Nanobody mutations against an Spx/MgsR family regulator

The target is an Spx/MgsR family transcriptional regulator from Gammaproteobacteria: MIKLYGIKNCDTVRKARKWLEQKGIEHTFTDYRDEPLSKSELNGWYDAVGDKLLNKRSTTWKQLSDAERSADSKDAIVGLLAQHPTLIKRPVLVKADTVHVGFSDKDYQQFF

The starting nanobody, numbered sequentially along the chain: EVQLVESGGGLVQAGGSLRLSCVASGIYDFGDGMAWYRQPPGNERDWVATIGGRGTAYADSVKGRFTVSRDNAKNTLYLQMNSLEPEDTATYYCWDDDREIWGQGTLVTVSS

In silico complex, binder last:
Amino acid sequence: MIKLYGIKNCDTVRKARKWLEQKGIEHTFTDYRDEPLSKSELNGWYDAVGDKLLNKRSTTWKQLSDAERSADSKDAIVGLLAQHPTLIKRPVLVKADTVHVGFSDKDYQQFF
Amino acid sequence: EVQLVESGGGLVQAGGSLRLSCVASGIYDFGDGMAWYRQPPGNERDWVATIGGRGTAYADSVKGRFTVSRDNAKNTLYLQMNSLEPEDTATYYCWDDDREIWGQGTLVTVSS
Repeated sequence: MIKLYGIKNCDTVRKARKWLEQKGIEHTFTDYRDEPLSKSELNGWYDAVGDKLLNKRSTTWKQLSDAERSADSKDAIVGLLAQHPTLIKRPVLVKADTVHVGFSDKDYQQFF
Repeated sequence: EVQLVESGGGLVQAGGSLRLSCVASGIYDFGDGMAWYRQPPGNERDWVATIGGRGTAYADSVKGRFTVSRDNAKNTLYLQMNSLEPEDTATYYCWDDDREIWGQGTLVTVSS
């Protein structure tokens, strides 16, 4: 089962959903503002993609203190992501054991 | 379809001021996080200022000179730019963090 996560109103997320639909790829979508992610899920994603999971373009990231932005432990980063969903780079695509963040036509063509 | 449209750019002498506006079309309400970016000629797009739930934040190069604000009743984001320098010359873009969309940009040219 292909799982896609993000924020439903996000244009990038809508592009990814449209790409999957146009290719006839069955998937589920979870909006993690409506259905908050567990730290277990975030830990697994961080293990898979590392710092790529962190959305430094986020307005929330720009507003964090220097101490918060200096966090470099897994526990600290996952804590920030759980507390501030916009810090999660979106969309997150989960296909079997693979986790991918962001969307481009080129990247998705490689996974399907 | 939601569009962000910037206006207020133009030619101004060094030391001058401009106020940029960003208006969203349709029944769109701005998300919690909105930002201004700028792209100097031949360069990458740089972050300028953010307004969101934790207040405002500014790039060091514009602190004290630029002020970001929003008028939710008018669905408008503003950037007040004072004490302009030639280095501020760029195309200025509005960014909605939730929707991950850009405006079309407005050109600011600061002459010496």

Every structure and every effect on binding here is a computed prediction, not a measurement.

Problem: The binder's G55, in CDR2, hydrogen-bonds through its backbone to target Q63. Does G55T leave the predicted affinity intact?

Solution: No, predicted affinity drops, and the mutation is discarded. The variant finds no reliable position on the target. Glycine allows backbone angles that threonine resists, and the loop may need them to reach Q63.

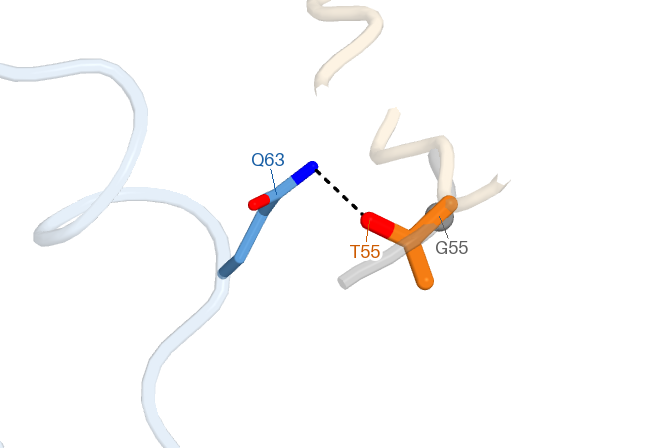
G55T beside target Q63, with the old side chain gray, the new one orange and target residues blue. Dashes in these pictures mark polar contacts in a single prediction; the text goes by what most predictions agree on, which may be fewer bonds.

Problem: I51 and G52, also in the binder's CDR2, only graze target Q63. How do I51L and G52A together affect modelled recognition?

Solution: Predicted recognition suffers, and the parent sequence stays. No dependable complex emerges. Small changes here may reshape the loop, but this trial cannot separate the two mutations.

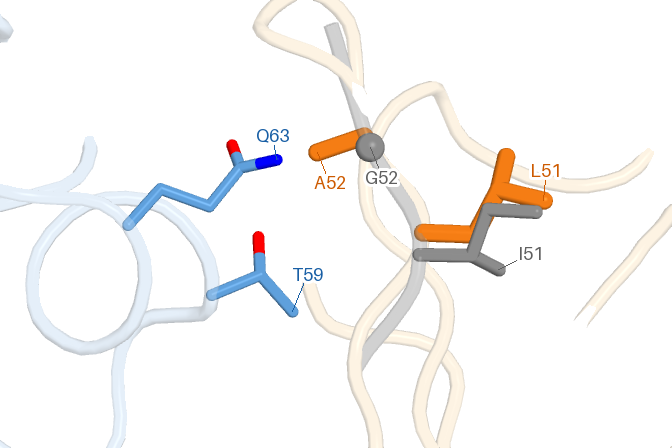
I51L and G52A with target T59 and Q63.

Problem: The next trial makes I51L alone, replacing the binder isoleucine that grazes target Q63. What is the predicted binding consequence?

Solution: None. L51 grazes Q63 too. The binder's D32 gains a salt bridge to target R33 and contacts with target T59 and T86, to no net benefit. I51L is not kept, but its tolerance suggests that the previous loss comes from G52A or from the pairing.

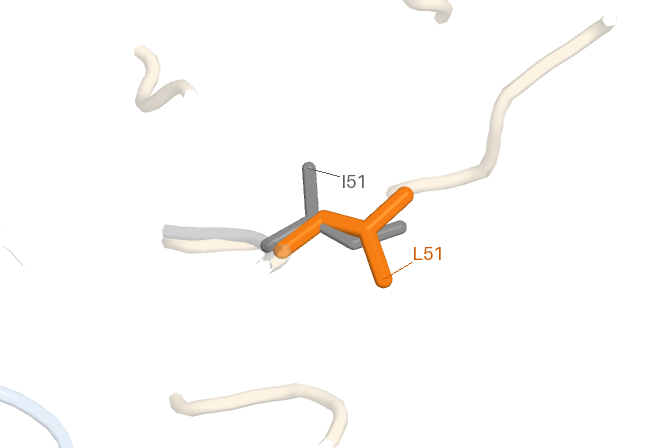
I51L, with no target residue near enough to be drawn.

Problem: The binder's M34, in CDR1, lightly brushes target T59. After M34F, how well is the binder expected to bind?

Solution: Probably about as well as before, so the parent sequence stands. F34 also just brushes T59. This position usually faces a nanobody's core, which may be why another hydrophobic residue makes little difference.

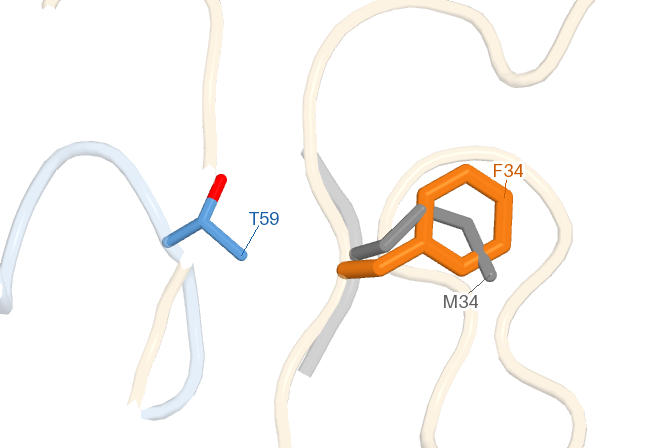
M34F with target T59.

Problem: G55D places an acid where the binder's glycine backbone hydrogen-bonds to target Q63. Is predicted binding tighter or looser?

Solution: Looser, and the mutation is dropped. Again the placement on the target is uncertain. Threonine and aspartate differ in shape and charge yet fare alike, which points to the loss of glycine itself.

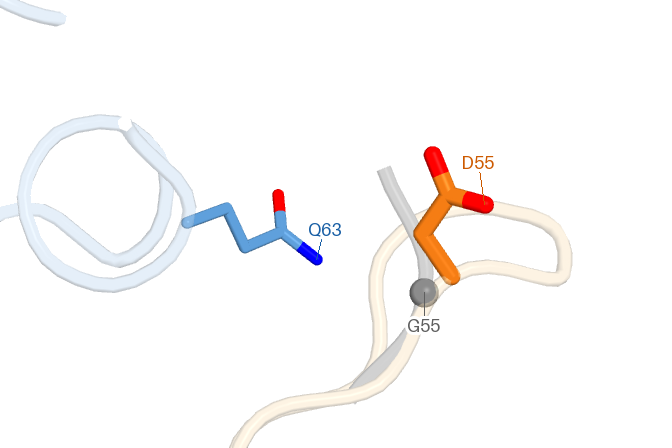
G55D with target Q63.

Problem: The binder's G33, in CDR1, skims target T59, while its T50, in CDR2, rests against target T59 and Q63. Indicate whether G33S with T50N raises, lowers or preserves predicted binding.

Solution: The pair lowers it sharply and is rejected. The model cannot settle on a complex. Serine may crowd T59, or asparagine may fit less snugly than threonine with its methyl group; neither mutation is tested alone.

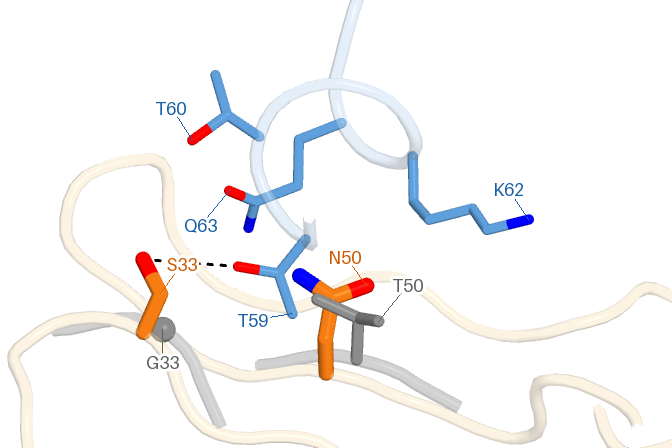
G33S and T50N with target T59, T60, K62 and Q63.

Problem: The binder's R99, in CDR3, shares a backbone hydrogen bond with target D11, and its positive charge lies near target R14. Does R99Y leave the predicted affinity intact?

Solution: No, predicted affinity actually increases, and this becomes the parent sequence. Y99 keeps the backbone bond and lies against target N9, while binder D32 gains a hydrogen bond and packing with target T86. The neutral ring probably helps by removing repulsion from R14 and covering more surface.

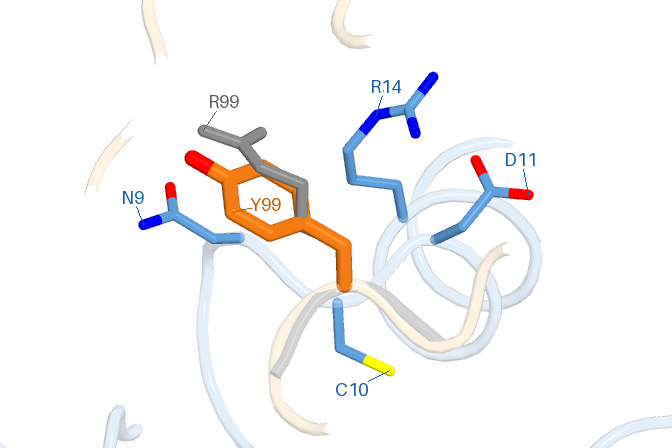
R99Y with target N9, C10, D11 and R14.

Problem: Could you help me understand how I51P, at the binder position that grazes target Q63, affects modelled recognition?

Solution: Predicted recognition suffers badly, with no credible docking, and the parent sequence stays. Since leucine is tolerated here, the likely trouble is proline's backbone, which lacks an amide hydrogen and could distort the strand leading into the CDR2 turn.

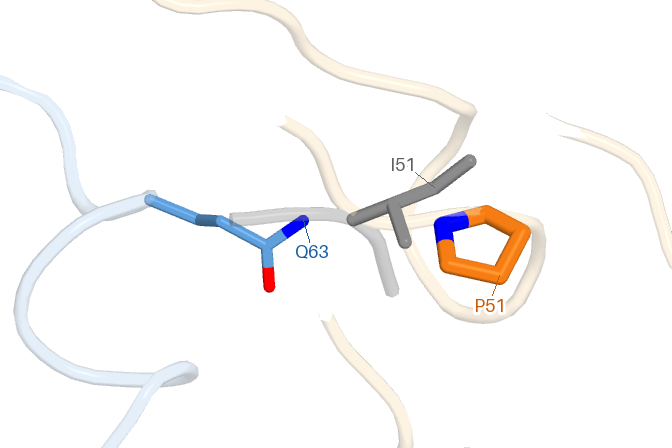
I51P with target Q63.

Problem: The binder's G31, in CDR1, just reaches target R33. Its D98, in CDR3, forms a salt bridge with that arginine and a backbone hydrogen bond to target R90. What is the predicted consequence of G31Q with D98L?

Solution: None. Q31 makes no lasting contact, while L98 keeps the backbone bond and nestles against target I7 and R33. Binder T50 gains contact with target K62, but binder D32 leaves target T86. The new packing may offset the lost salt bridge. Neither mutation is kept.

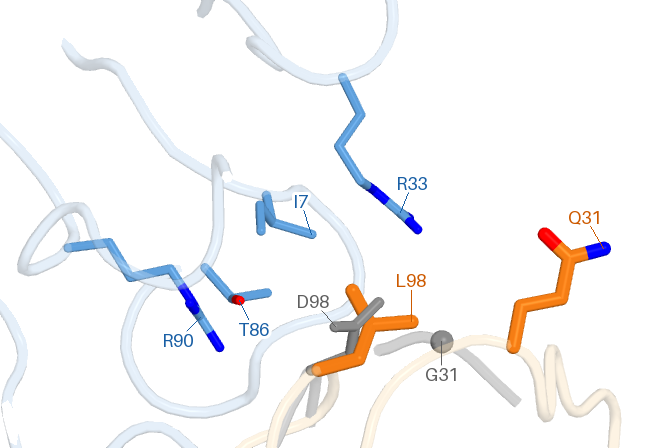
G31Q and D98L with target I7, R33, T86 and R90.

Problem: The binder's W95, in CDR3, leans on target R57 in the starting design but has no consistent target contact in the current parent sequence. After W95P, how well is the binder expected to bind?

Solution: Probably much less well than before, so tryptophan stays. No trustworthy complex is found. Lost contacts do not explain this; more likely, proline disrupts the base of CDR3 and removes a ring that supports the loop.

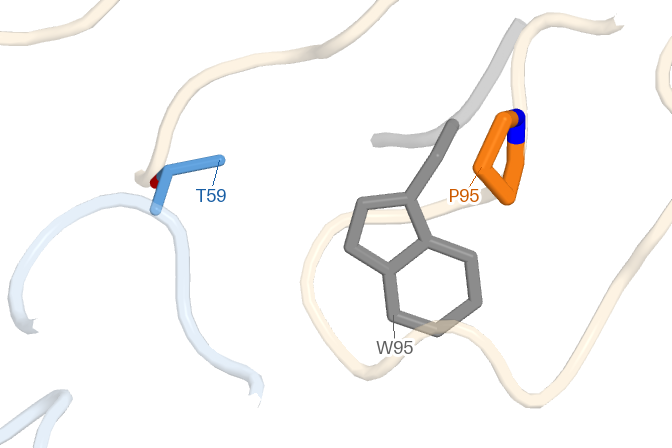
W95P with target T59.

Problem: The binder's D32, in CDR1, forms a salt bridge with target R33, hydrogen-bonds to target T60 and T86, and presses against T86. Its E100, in CDR3, lies against target C10 and R90, with a hydrogen bond to target T12 and a salt bridge to R90. Is predicted binding tighter or looser after D32I with E100D?

Solution: Much tighter, and both mutations enter the parent sequence. I32 keeps only the packing on T86. The shorter D100 retains C10 and T12 but now pairs with target R57.

Elsewhere, binder T50, R54 and W95 gain contacts with target K62, Q63 and T59 respectively, while binder D97 loses target S58 and binder D98 loses its backbone bond to R90. Isoleucine may be easier to bury than an acid, and aspartate may seat CDR3 better, but the credit cannot be divided.

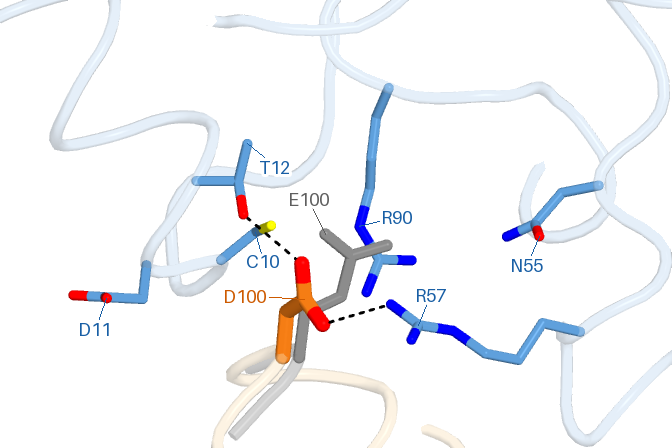
E100D with target C10, D11, T12, N55, R57 and R90.

Problem: The binder's G52 skims target Q63, and its R54 lies against Q63 and hydrogen-bonds to it through the backbone. Indicate whether G52R with R54W raises, lowers or preserves predicted binding.

Solution: The pair lowers it greatly and is discarded. R52 hydrogen-bonds to target T59 and T60 and lies against them and Q63, but W54 has no stable contact. Binder I32, T50 and W95 lose their packing on target T86, Q63 and T59 respectively. The bulky replacements seem to buy new contacts at the cost of the existing fit, though either could be responsible.

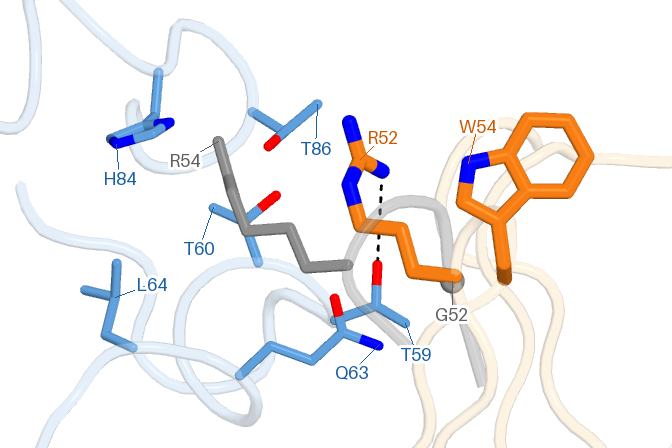
G52R and R54W with target T59, T60, Q63, L64, H84 and T86.

Problem: The binder's G53, in CDR2, makes a backbone hydrogen bond to target Q63. Does G53S leave the predicted affinity intact?

Solution: Yes, predicted affinity is essentially intact, and the parent sequence is unchanged. S53 only brushes Q63, so this bond appears dispensable, perhaps because neighbouring binder residues still hold the glutamine.

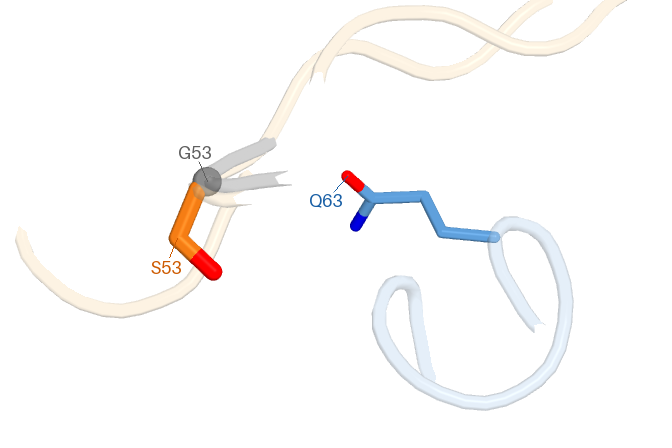
G53S with target Q63.

Problem: The binder's I32 rests against target T86. What does I32K do to modelled recognition?

Solution: Predicted recognition suffers, so isoleucine stays. K32 leaves T86 and only grazes target R33. Binder A57 and D97 gain contacts with target Q63 and S58 respectively, but binder R54 loses its backbone bond to Q63 and binder D98 lets go of target N9. Lysine probably fits T86 poorly and brings an unwelcome positive charge near R33.

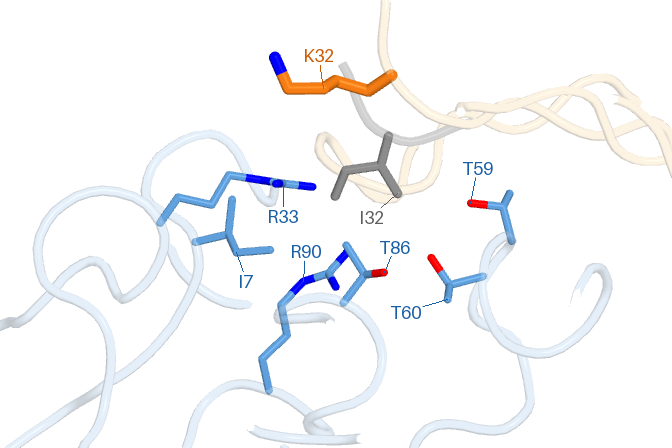
I32K with target I7, R33, T59, T60, T86 and R90.

Problem: The binder's D29, in CDR1, has no persistent contact with the target. What is the predicted binding consequence of D29E?

Solution: None. E29 also stays clear of the target, though binder D98 loses its packing on target N9. A longer acid away from the interface seems to matter little, and it is not adopted.

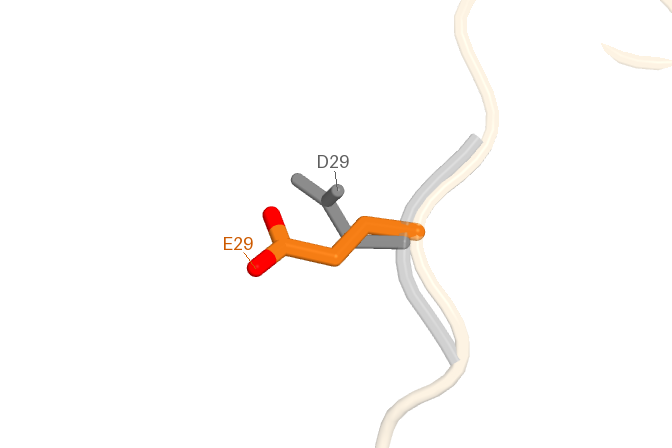
D29E, with no target residue within drawing range.

Problem: The binder's D98 now lies against target N9 and hydrogen-bonds to it, shares a backbone bond with target C10, and forms a salt bridge with target R33. After D98Q, how well is the binder expected to bind?

Solution: Probably better than before, and the mutation joins the parent sequence. Q98 keeps the N9 and C10 contacts and meets R33 with a hydrogen bond instead. The longer, neutral amide may bridge N9 and R33 at a lower cost of shedding water. Together with the earlier leucine variant, this suggests that position 98 needs no charge.

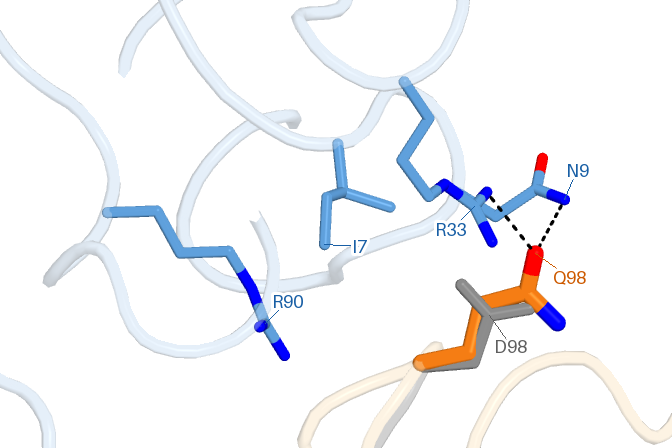
D98Q with target I7, N9, R33 and R90.

Problem: I32Q puts a polar amide where the binder's isoleucine meets target T86. Is predicted binding tighter or looser?

Solution: Much looser, and the parent sequence stands. Q32 finds no steady partner. Binder D97 gains a hydrogen bond to target S58, but binder R54 loses its backbone bond to target Q63, and binder Q98 parts from target N9. As with lysine, losing the hydrophobic contact at T86 seems to unsettle the other loops.

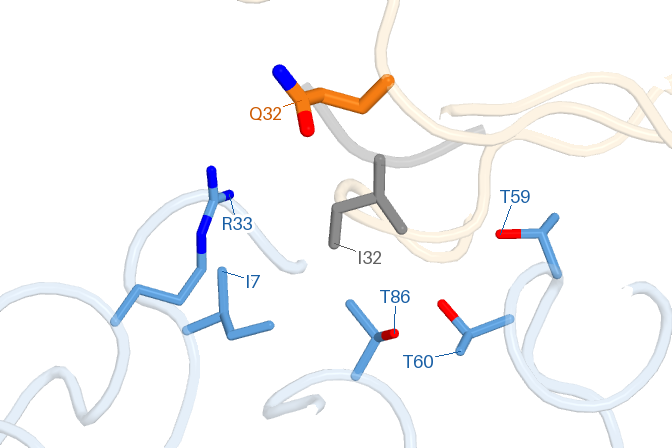
I32Q with target I7, R33, T59, T60 and T86.

Problem: The binder's A35, at the end of CDR1, lightly touches target T59. Indicate whether A35K raises, lowers or preserves predicted binding.

Solution: It lowers it steeply, and alanine is retained. The variant has no convincing placement. A long, positive side chain probably lacks room near T59, on a stretch that also carries target R57 and K62.

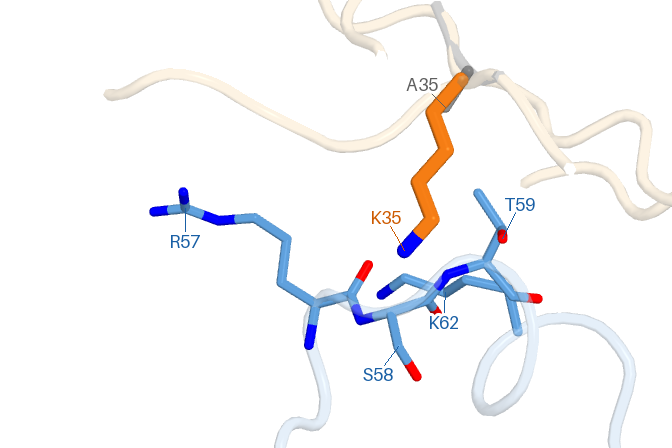
A35K laid onto the earlier design's pose, with target R57, S58, T59 and K62.

Problem: I32Y puts an aromatic ring in place of the binder isoleucine that sits against target T86. Does it leave the predicted affinity intact?

Solution: No, predicted affinity drops sharply, and the mutation is discarded. Y32 lies against target R33 and T86 and makes a backbone hydrogen bond to target T59, but binder W95 loses its contact with T59. Touching T86 is evidently not enough; the ring may be too large to let neighbouring residues sit properly.

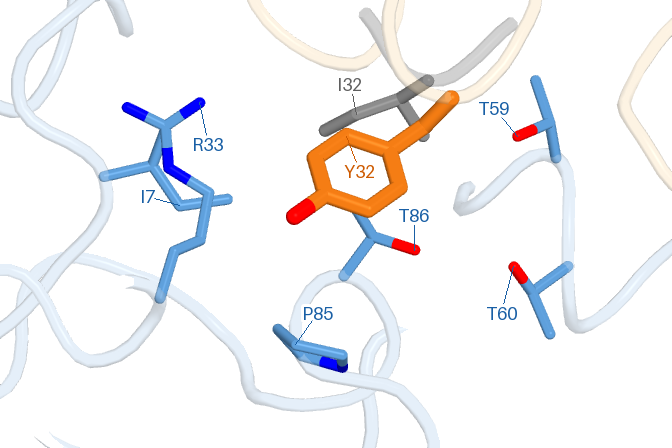
I32Y with target I7, R33, T59, T60, P85 and T86.

The best design overall carries D32I, D98Q, R99Y and E100D, and is predicted to bind far better than the start, with a confidently modelled interface: EVQLVESGGGLVQAGGSLRLSCVASGIYDFGIGMAWYRQPPGNERDWVATIGGRGTAYADSVKGRFTVSRDNAKNTLYLQMNSLEPEDTATYYCWDDQYDIWGQGTLVTVSS

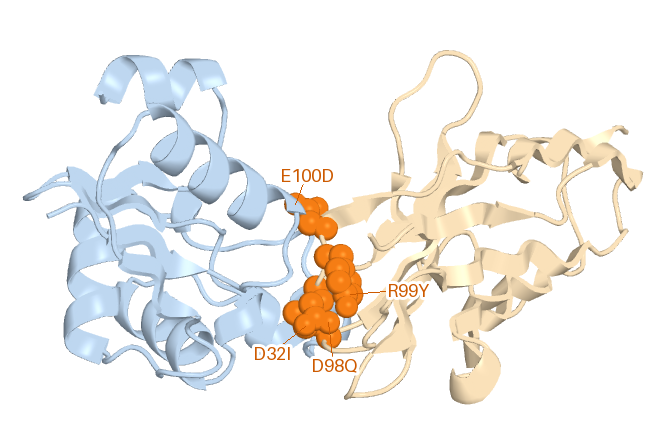
The final complex, with the target pale blue, the binder pale orange and side chains that differ from the start as orange spheres.

The predictions favor a CDR3 that follows the target's N9 to T12 segment, making backbone bonds to C10 and D11. On the binder, that means a neutral amide at 98 for target N9 and R33, an aromatic rather than a positive residue at 99 near target R14, and an acid at 100 for target T12. Binder D97 links target T59 and R90, and binder W95 rests on target R57 and T59. At binder position 32, compact, hydrophobic isoleucine suits target T86 better than lysine, glutamine or tyrosine.

Along target T59, K62 and Q63, the predictions favor keeping the binder's W47, T50, R54 and G55, with R54 also pairing with target E68, although only G55 among these is mutated alone. They favor leaving binder positions 33, 35 and 52 small, and avoiding proline at 51 and 95. Extra contacts are no gain in themselves when they displace the existing fit.